# Side-chain replacements in an antibody Fv against ribosomal protein L38

The Fv covered a mixed surface of eukaryotic 60S ribosomal protein L38: an acidic stretch of helix, a loop presenting arginine beside aspartate, a nearby phenylalanine, and a largely polar rim. All structures and outcomes described here came from computational prediction, and none was measured in an assay.

Target sequence: MNSDPDLYLLKRRPNNCDSSPVATRKTQVTMPKQIHEIKDFLLTARRKDARSVKIKRSRDVVKFKVRCSKYLYTLCVFDPEKADKLKQSLPPGLSVQDL

Starting Fv: VH: EVQLVESGGGLVQPGGSLRLSCAASGFKFSKYRMNWVRQAPGKGLEWVGEIDSKSLSSTTHYAESVKGRFTISRDDSKNSLYLQMNSLKTEDTAVYYCAREIIISVGHYRYAKVFDPWGQGTTVTVSS VL: DIVMTQTPLSLSVTPGQPASISCKSSQSLVGSQGNTFLNWVLQKPGQSPQRLIYEASKRFSGVPDRFSGSGSGTDFTLKISRVEAEDVGVYYCMQTLGNATFGQGTKLEIK

Here is the predicted structure of the unmutated complex.
């Protein structure tokens, strides 16, 4: 129960890679907005309706979030070296905020 | 090859000070949380403390038994981790290990945290 | 801090026989995504600690399949189905949910 709200552990509400507040029986719902592989995130970031990418670095994870017209797609990267490589591989022309 | 090599152990009297070093190679040191773990003679493993990666402002956390006496620091330009030990007590006598903390994805947005690798250890003896 | 309690603290086993080590935590080790922050670490005689099992039951590469981990929540078990001479050493359970803590260790010896 001892977790930071911005880390993988929350005292009252989980806040980690499956970021869904969407109602299901589980707070860790696998949503169509979650992306599991780096290659699929890059494909999503190359879509015509992709607008921006936010990068949030937490204690145990780096979250990459790409905003498209309908959805915010999230990829969790646990290897910090892979996270750096992914950042370098993002399409030019996207707004990137490294928080 | 990923390696950690500790050094700086020795014999010191109670109340004294000692500084341990851990040299890292084979990985991007600045990107990883690092840990110190000790093992008193004939005893089990005891976590001493950690220091976060540079991107997390190199924040430190300590075991209660060493808080206020030990300081963990890192020099990312030298790929080196340090443990400054002050006000040493006989119960601080141990082999000191450094360990890299890594995160393993276990699928479905789940992960594990593990220490890998461990160094070979350096021996600190606090005795009159 | 989360207290980790191992039993037994010492175990003497005839080669080829099974061994079982219990580990209990003072609080659940299950994280928000259902992941379990429980590892097993082996320290062979004269060596530094080495990784063995992560997430309660998953073997690291190179760990023989005679090692198996199980359990969830607060109760965990490491089993060795057929103990071999190379398995001698001290086994530690270790949690990484909070500040890392270790069990007292279980020394495995061959009769």
């Amino acid at each position: 129960m001892n977790s930071d709200p911005d880390l993988y552990l929350l005292k009252r509400r989980p806040n980690n890679c499956d970021s869904s507040p969407v109602a299901t029986r589980k707070t860790q719902v696998t949503m169509p907005k979650q992306i599991h592989e780096i290659k699929d995130f890059l494909l999503t970031a190359r879509r015509k309706d992709a607008r921006s990418v936010k990068i949030k670095r937490s204690r145990d994870v780096v979250k990459f979030k790409v905003r498209c017209s309908k959805y915010l797609y999230t990829l969790c990267v646990f290897d910090p070296e892979k996270a750096d490589k992914l950042k370098q591989s993002l399409p030019p022309g996207l707004s990137v905020q490294d928080l | 090859e990923v390696q950690l090599v500790e050094s700086g152990g020795g014999l010191v009297q109670p109340g004294g000070s000692l500084r341990l070093s851990c040299a890292a190679s084979g990985f991007k040191f600045s990107k990883y949380r690092m840990n110190w773990v000790r093992q008193a003679p004939g005893k089990g493993l005891e976590w001493v403390g950690e220091i976060d990666s540079k991107s997390l402002s190199s924040t430190t956390h300590y075991a209660e038994s060493v808080k206020g006496r030990f300081t963990i620091s890192r020099d990312d330009s030298k790929n080196s981790l340090y443990l400054q030990m002050n006000s040493l007590k006989t119960e601080d006598t141990a082999v000191y290990y450094c360990a890299r903390e890594i995160i393993i994805s276990v699928g479905h947005y789940r992960y594990a945290k593990v220490f890998d690798p461990w160094g070979q250890g350096t021996t600190v003896t606090v005795s009159s | 801090d989360i207290v980790m309690t191992q039993t037994p603290l010492s175990l003497s086993v005839t080669p080829g026989q099974p061994a079982s080590i219990s580990c209990k935590s003072s609080q659940s080790l299950v994280g928000s995504q259902g992941n379990t922050f429980l590892n097993w670490v082996l320290q062979k005689p004269g060596q530094s600690p080495q990784r063995l099992i992560y997430e309660a039951s998953k073997r690291f590469s190179g760990v023989p399949d005679r090692f198996s981990g199980s359990g969830s929540g607060t109760d965990f078990t490491l089993k060795i189905s057929r103990v071999e001479a190379e398995d001698v050493g001290v086994y530690y359970c270790m949690q990484t949910l909070g500040n890392a803590t270790f069990g007292q260790g279980t020394k495995l010896e061959i009769k």

Residues were numbered sequentially along each chain, not by an antibody scheme. Initially, CDR-H1 faced target D79 and the helical P80, E81 and D84, while all three heavy-chain CDRs converged on target R59 and D60. CDR-H3 also covered target F78 and, with CDR-L1, reached the rim. Each candidate was made from and compared with the parent sequence, meaning the best design at that point.

## 1. Heavy-chain K31L

In the model, K31L seemed to enhance affinity greatly. The CDR-H1 lysine had rested against target P80 and formed a salt bridge with D84, whereas leucine lay against P80 and E81 in a shifted pose. Heavy-chain L56 gained contact with target R57, while heavy-chain S105 left target F78 and light-chain Q33 stopped packing against target N16. A nonpolar cover for the proline probably outweighed the lost charge pair. K31L was carried forward.

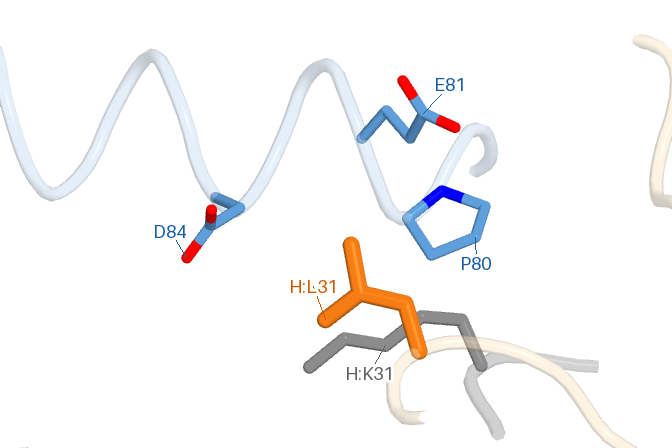
Heavy-chain K31L is shown with the old side chain in gray, the new one in orange, and target P80, E81 and D84 in blue. Dashes in these pictures mark polar contacts in a single prediction; a bond that most other predictions lack is treated as absent in the text.

## 2. Heavy-chain L56D

The binder bearing L56D was predicted to engage the target far less tightly than the parent sequence did. The CDR-H2 leucine had lain along target R57, S58 and R59, but the candidate could not be placed reliably. Despite the nearby arginines, this site may have needed nonpolar packing more than a negative charge. Leucine was retained.

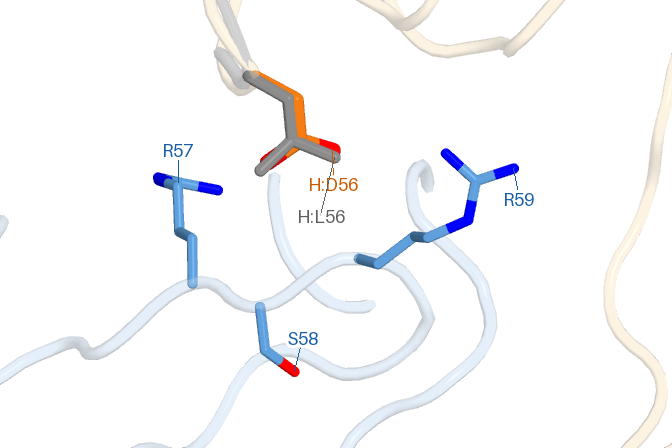
Heavy-chain L56D is laid onto the parent's pose beside target R57, S58 and R59.

## 3. Heavy-chain Y111L

The Y111L candidate showed reduced predicted binding. The CDR-H3 tyrosine had touched target D60 and F78 and hydrogen-bonded to D60. Leucine kept only the F78 contact, the pose moved, and heavy-chain L56 left target R57. Losing the hydroxyl that could bond to aspartate was a plausible cause, and the replacement was dropped.

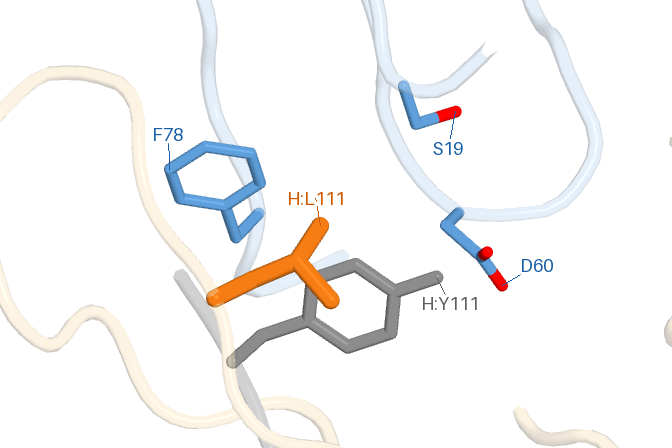
Heavy-chain Y111L is shown with target S19, D60 and F78.

## 4. Heavy-chain R33G

In the R33G candidate, the modelled association was much weaker than in the parent sequence. The CDR-H1 arginine had formed a salt bridge with target D60 and, despite their like charges, lain against target R59 and hydrogen-bonded to its backbone. Glycine offers no side chain for these interactions, which probably explained why no dependable pose emerged. Arginine was kept.

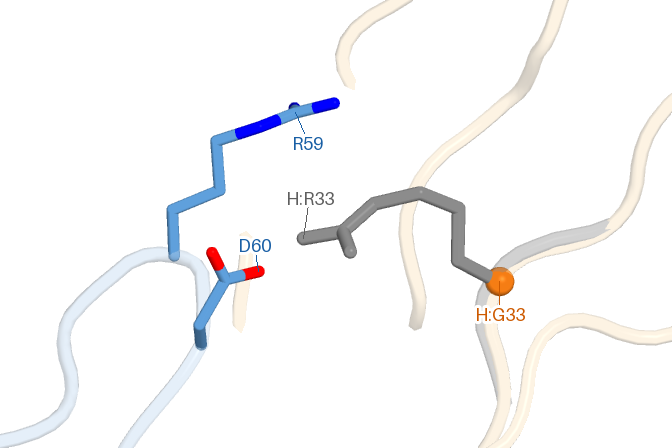
Heavy-chain R33G is laid onto the parent's pose beside target R59 and D60.

## 5. Heavy-chain Y109D

The Y109D candidate was computed to bind about as well as the parent sequence. The CDR-H3 tyrosine had packed against target Q34 and hydrogen-bonded to it. In an altered pose, aspartate met target N15 and C17 instead, suggesting that the rim accepted alternative contacts. The parent sequence stood.

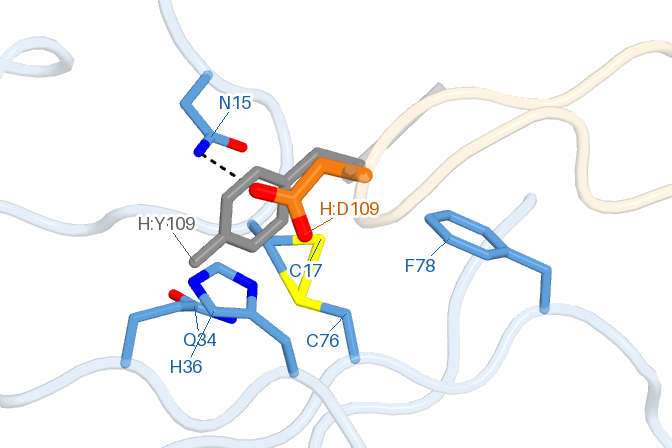
Heavy-chain Y109D is shown with target N15, C17, Q34, H36, C76 and F78, with the parent laid onto the new pose.

## 6. Heavy-chain Y32V

Judged against the parent sequence, Y32V conferred sharply diminished predicted binding. The CDR-H1 tyrosine had covered target P80 and E81 and hydrogen-bonded to E81. The pose changed, and valine found no lasting contact, presumably because it was too short to reach the helix and lacked a polar group. It was not adopted.

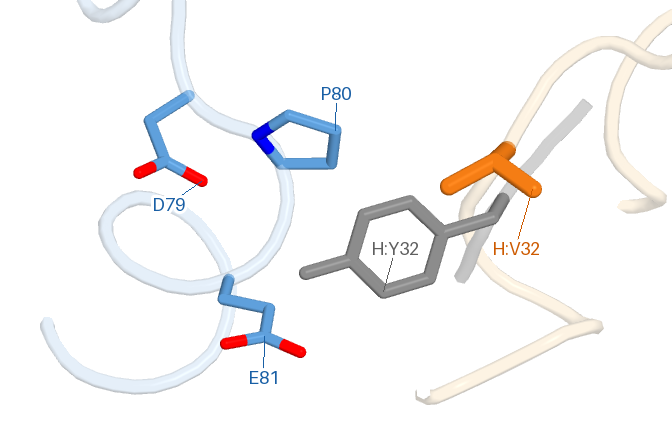
Heavy-chain Y32V is shown with target D79, P80 and E81.

## 7. Heavy-chain Y109S+K113N

Y109S+K113N seemed to diminish the computed affinity greatly. In the parent's CDR-H3, Y109 had hydrogen-bonded to target Q34 and K113 had formed a salt bridge with target D60. The candidate gave no trustworthy pose. The tolerance of Y109D made loss of the lysine's charge the likelier cause, although neither replacement was tested alone. Both were discarded.

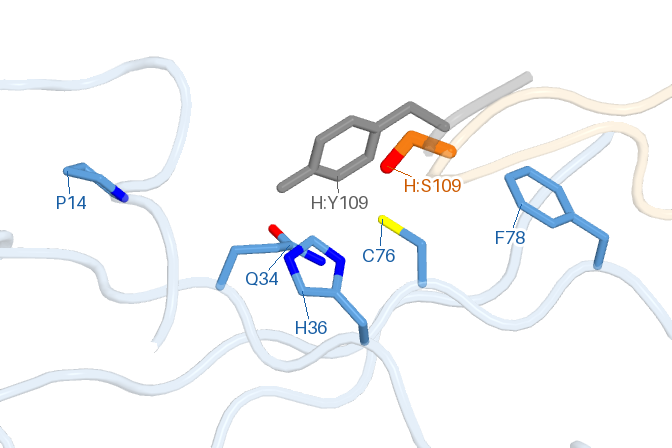
Heavy-chain Y109S is laid onto the parent's pose beside target P14, Q34, H36, C76 and F78.

## 8. Heavy-chain Y32R + light-chain S32K

The binder bearing Y32R+S32K was predicted to engage the target more tightly than the parent sequence did. Heavy-chain R32 exchanged the tyrosine's packing and hydrogen bond for salt bridges with target D79 and E81. In CDR-L1, light-chain K32 hydrogen-bonded to target S19, where serine had lacked a stable partner.

As the pose shifted, heavy-chain I103 moved from target D60 to D79, and heavy-chain H108 reached target E37. Heavy-chain K28 and L31 lost their respective contacts with target D84 and P80. Arginine plausibly suited the acidic patch, but the contributions of the two replacements could not be separated. Both were carried forward.

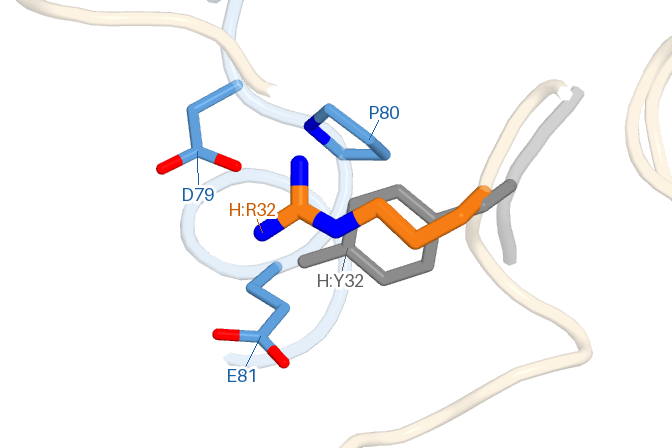
Heavy-chain Y32R is shown with target D79, P80 and E81.

## 9. Light-chain Q33N

The Q33N candidate showed essentially unchanged binding in the model. The CDR-L1 glutamine had rested on target C17 and F78, while the shorter asparagine only grazed N16, C17 and S19. CDR-H1 regained contacts with target P80 and D84, perhaps in compensation, and heavy-chain H108 left target E37. Glutamine stayed.

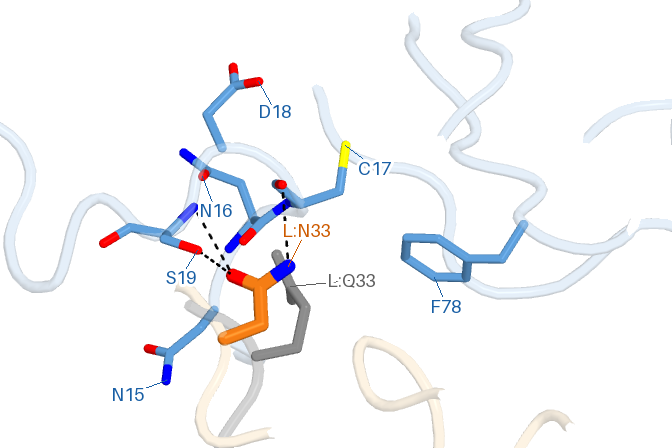
Light-chain Q33N is shown with target N15, N16, C17, D18, S19 and F78.

## 10. Heavy-chain R33Y+Y111H

In the R33Y+Y111H candidate, the predicted association was far weaker than in the parent sequence. Heavy-chain R33 had held target R59 and D60, and heavy-chain Y111 had leaned on target F78. The new complex could not be modelled with confidence. Loss of the arginine's salt bridge would have fitted the R33G result, but Y111H may also have contributed. Neither was kept.

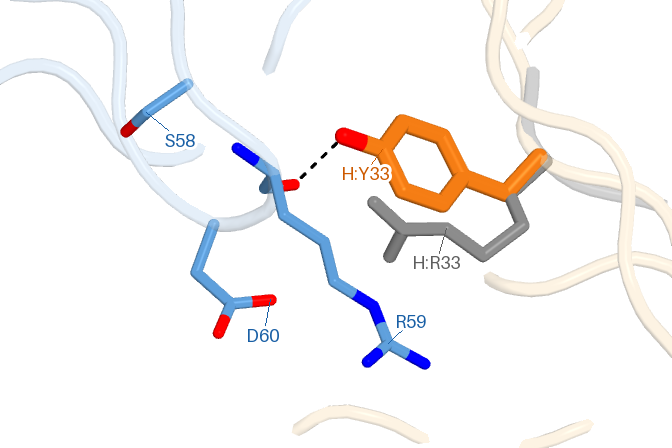
Heavy-chain R33Y is shown with target S58, R59 and D60.

## 11. Heavy-chain Y109T

The Y109T candidate was predicted to bind about as well as the parent sequence. By then the tyrosine lay against target C17, Q34, H36, C76 and F78, with hydrogen bonds to Q34 and the I35 backbone. Threonine merely brushed target H36 and F78, so the ring's broad footprint apparently added little. The parent sequence was retained.

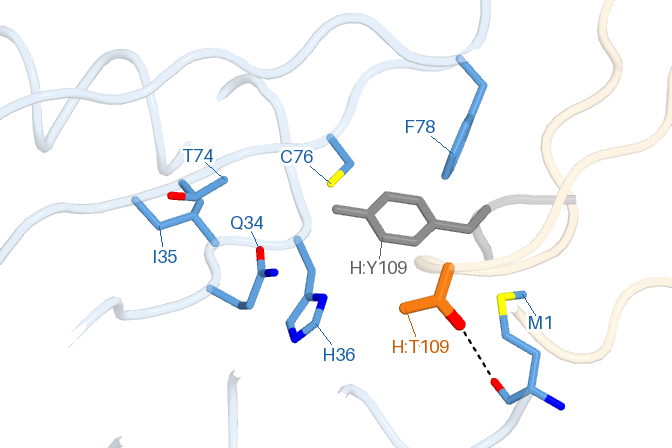
Heavy-chain Y109T is shown with target M1, Q34, I35, H36, T74, C76 and F78.

## 12. Light-chain Q33L

Judged against the parent sequence, Q33L conferred no clear change in computed binding. Leucine preserved the glutamine's packing against target C17 and F78, suggesting that the amide was dispensable. Its backbone hydrogen-bonded to target N15, and heavy-chain Y111 regained its bond to target D60, without evident benefit. Q33L was set aside.

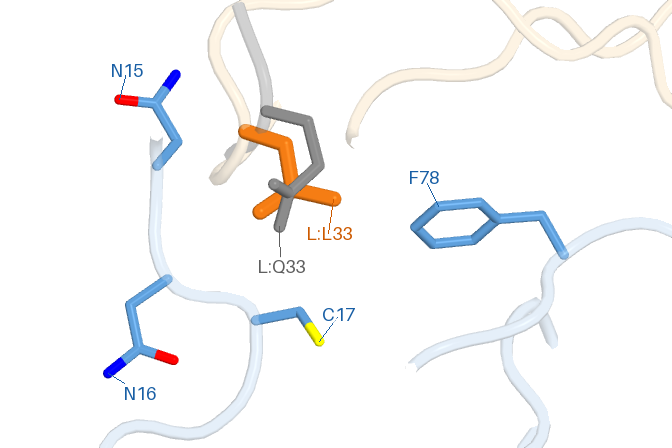
Light-chain Q33L is shown with target N15, N16, C17 and F78.

## 13. Light-chain Q33I

Q33I seemed to leave the predicted affinity intact. Isoleucine sat against target C17 and F78 as glutamine had, and heavy-chain Y109 gained contact with target P14. The light-chain site thus appeared indifferent to both polarity and branching among the residues tried. The parent sequence was unchanged.

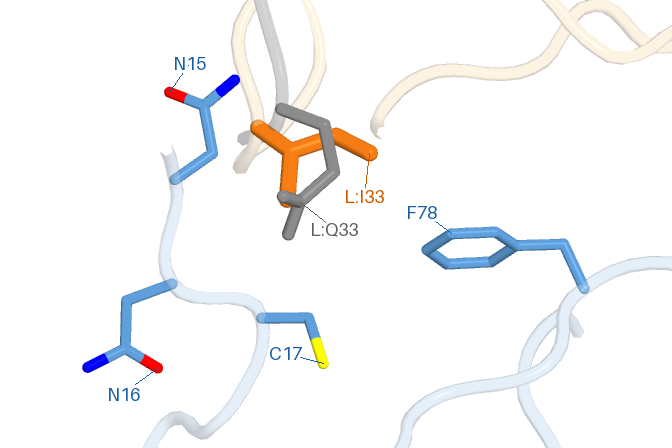
Light-chain Q33I is shown with target N15, N16, C17 and F78.

## 14. Heavy-chain I104F

The binder bearing I104F engaged the target more tightly in the model than the parent sequence did. Neither residue at this CDR-H3 position touched the target consistently, so direct contacts did not explain the gain. Elsewhere, heavy-chain K28 recovered its salt bridge with target D84, and heavy-chain L31 and R32 settled against target P80. Heavy-chain S55, I103 and H108 lost contact with target R57, D79 and E37, respectively. The ring may have acted indirectly, through the shape of the loop. I104F was carried forward.

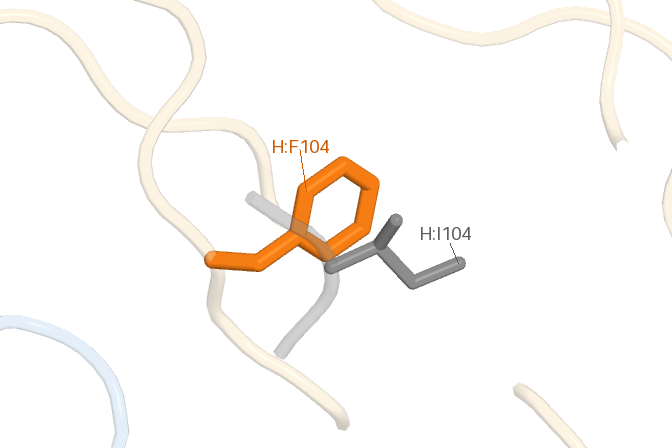
Heavy-chain I104F is shown with no target residue near enough to be drawn.

## 15. Heavy-chain L56F

The L56F candidate showed reduced predicted binding. Phenylalanine kept the leucine's contacts with target S58 and R59 and added R57, while light-chain Q33 gained a hydrogen bond to the backbone of target C17. These additions did not account for the decline, although the rigid ring may have fitted less comfortably. Leucine remained.

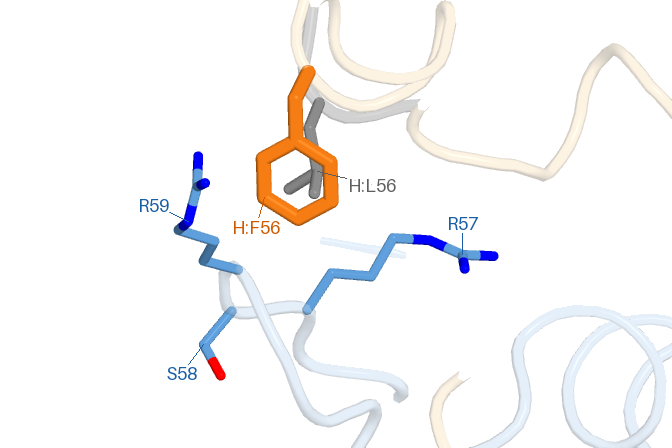
Heavy-chain L56F is shown with target R57, S58 and R59.

## 16. Heavy-chain R110K

In the R110K candidate, the computed association was about as strong as in the parent sequence. Both side chains at this CDR-H3 position only skimmed target F78, so an exchange that preserved the charge probably had little to disturb. It was not taken up.

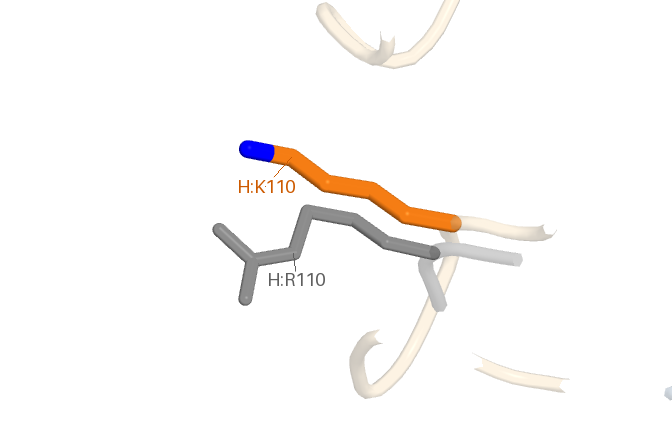
Heavy-chain R110K is shown without target residues, none being close enough to draw.

## 17. Heavy-chain R33Q+E50D

The R33Q+E50D candidate was predicted to bind worse than the parent sequence. Heavy-chain Q33 hydrogen-bonded to target R59 but lacked the arginine's salt bridge with D60. In CDR-H2, D50 preserved the glutamate's salt bridge with target R59, and heavy-chain D52 added packing there. Like-charge approaches of heavy-chain E101 to target D60 and heavy-chain K113 to target R59 also disappeared. The missing bridge to D60 may have outweighed these gains, though a cost from E50D could not be excluded. The pair was rejected.

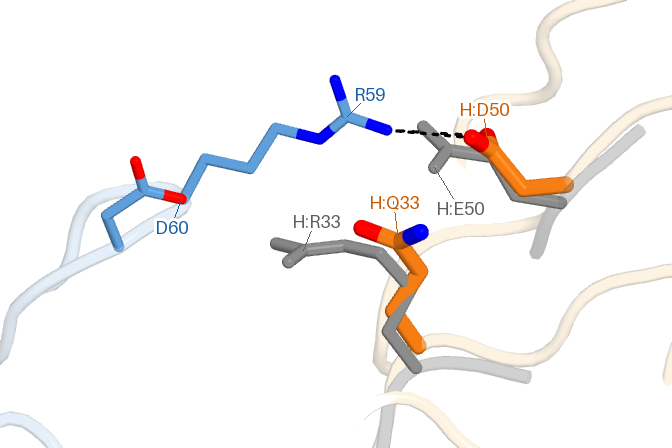
Heavy-chain R33Q+E50D is shown with target R59 and D60.

## The best design and the target's preferences

The best design combined heavy-chain K31L+Y32R+I104F with light-chain S32K. Its interface was modelled with confidence, and its predicted binding was far better than that of the starting Fv.

Final Fv: VH: EVQLVESGGGLVQPGGSLRLSCAASGFKFSLRRMNWVRQAPGKGLEWVGEIDSKSLSSTTHYAESVKGRFTISRDDSKNSLYLQMNSLKTEDTAVYYCAREIIFSVGHYRYAKVFDPWGQGTTVTVSS VL: DIVMTQTPLSLSVTPGQPASISCKSSQSLVGKQGNTFLNWVLQKPGQSPQRLIYEASKRFSGVPDRFSGSGSGTDFTLKISRVEAEDVGVYYCMQTLGNATFGQGTKLEIK

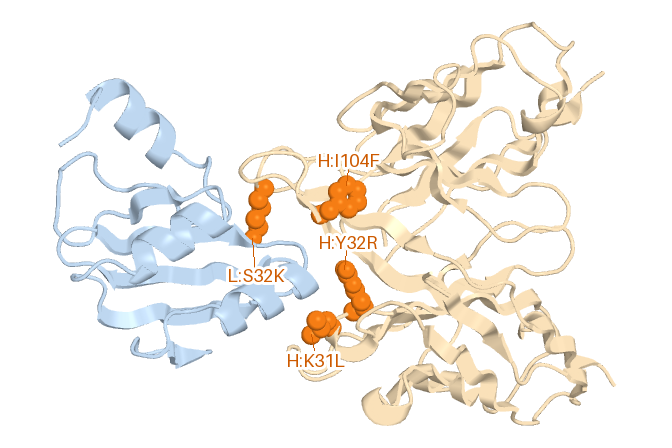
The whole final complex is shown with the target in pale blue, the binder in pale orange, and side chains that differ from the start as orange spheres.

The predictions favored an interface carried by the heavy chain at two sites. At the target's acidic helix, they favored nonpolar leucine at heavy-chain 31 and a long hydrogen-bond donor at heavy-chain 32, with arginine ranking best when accompanied by light-chain K32. Around target R59 and D60, they favored heavy-chain R33 for charge pairing, Y111 for aromatic packing and hydrogen bonding, and the medium-sized aliphatic L56. Heavy-chain E50, D52 and K113 supplied further complementary charges, although their individual worth was not isolated. Away from direct contact, phenylalanine was preferred to isoleucine at heavy-chain 104.

Heavy-chain 109 and 110 and light-chain 33 tolerated the single replacements tried but offered no predicted gain. The changes to avoid, according to the models, all lay in the heavy chain: removing the positive charges facing target D60, shortening position 32 to valine, exchanging Y111 for leucine, and placing an acid or a bulky ring at position 56.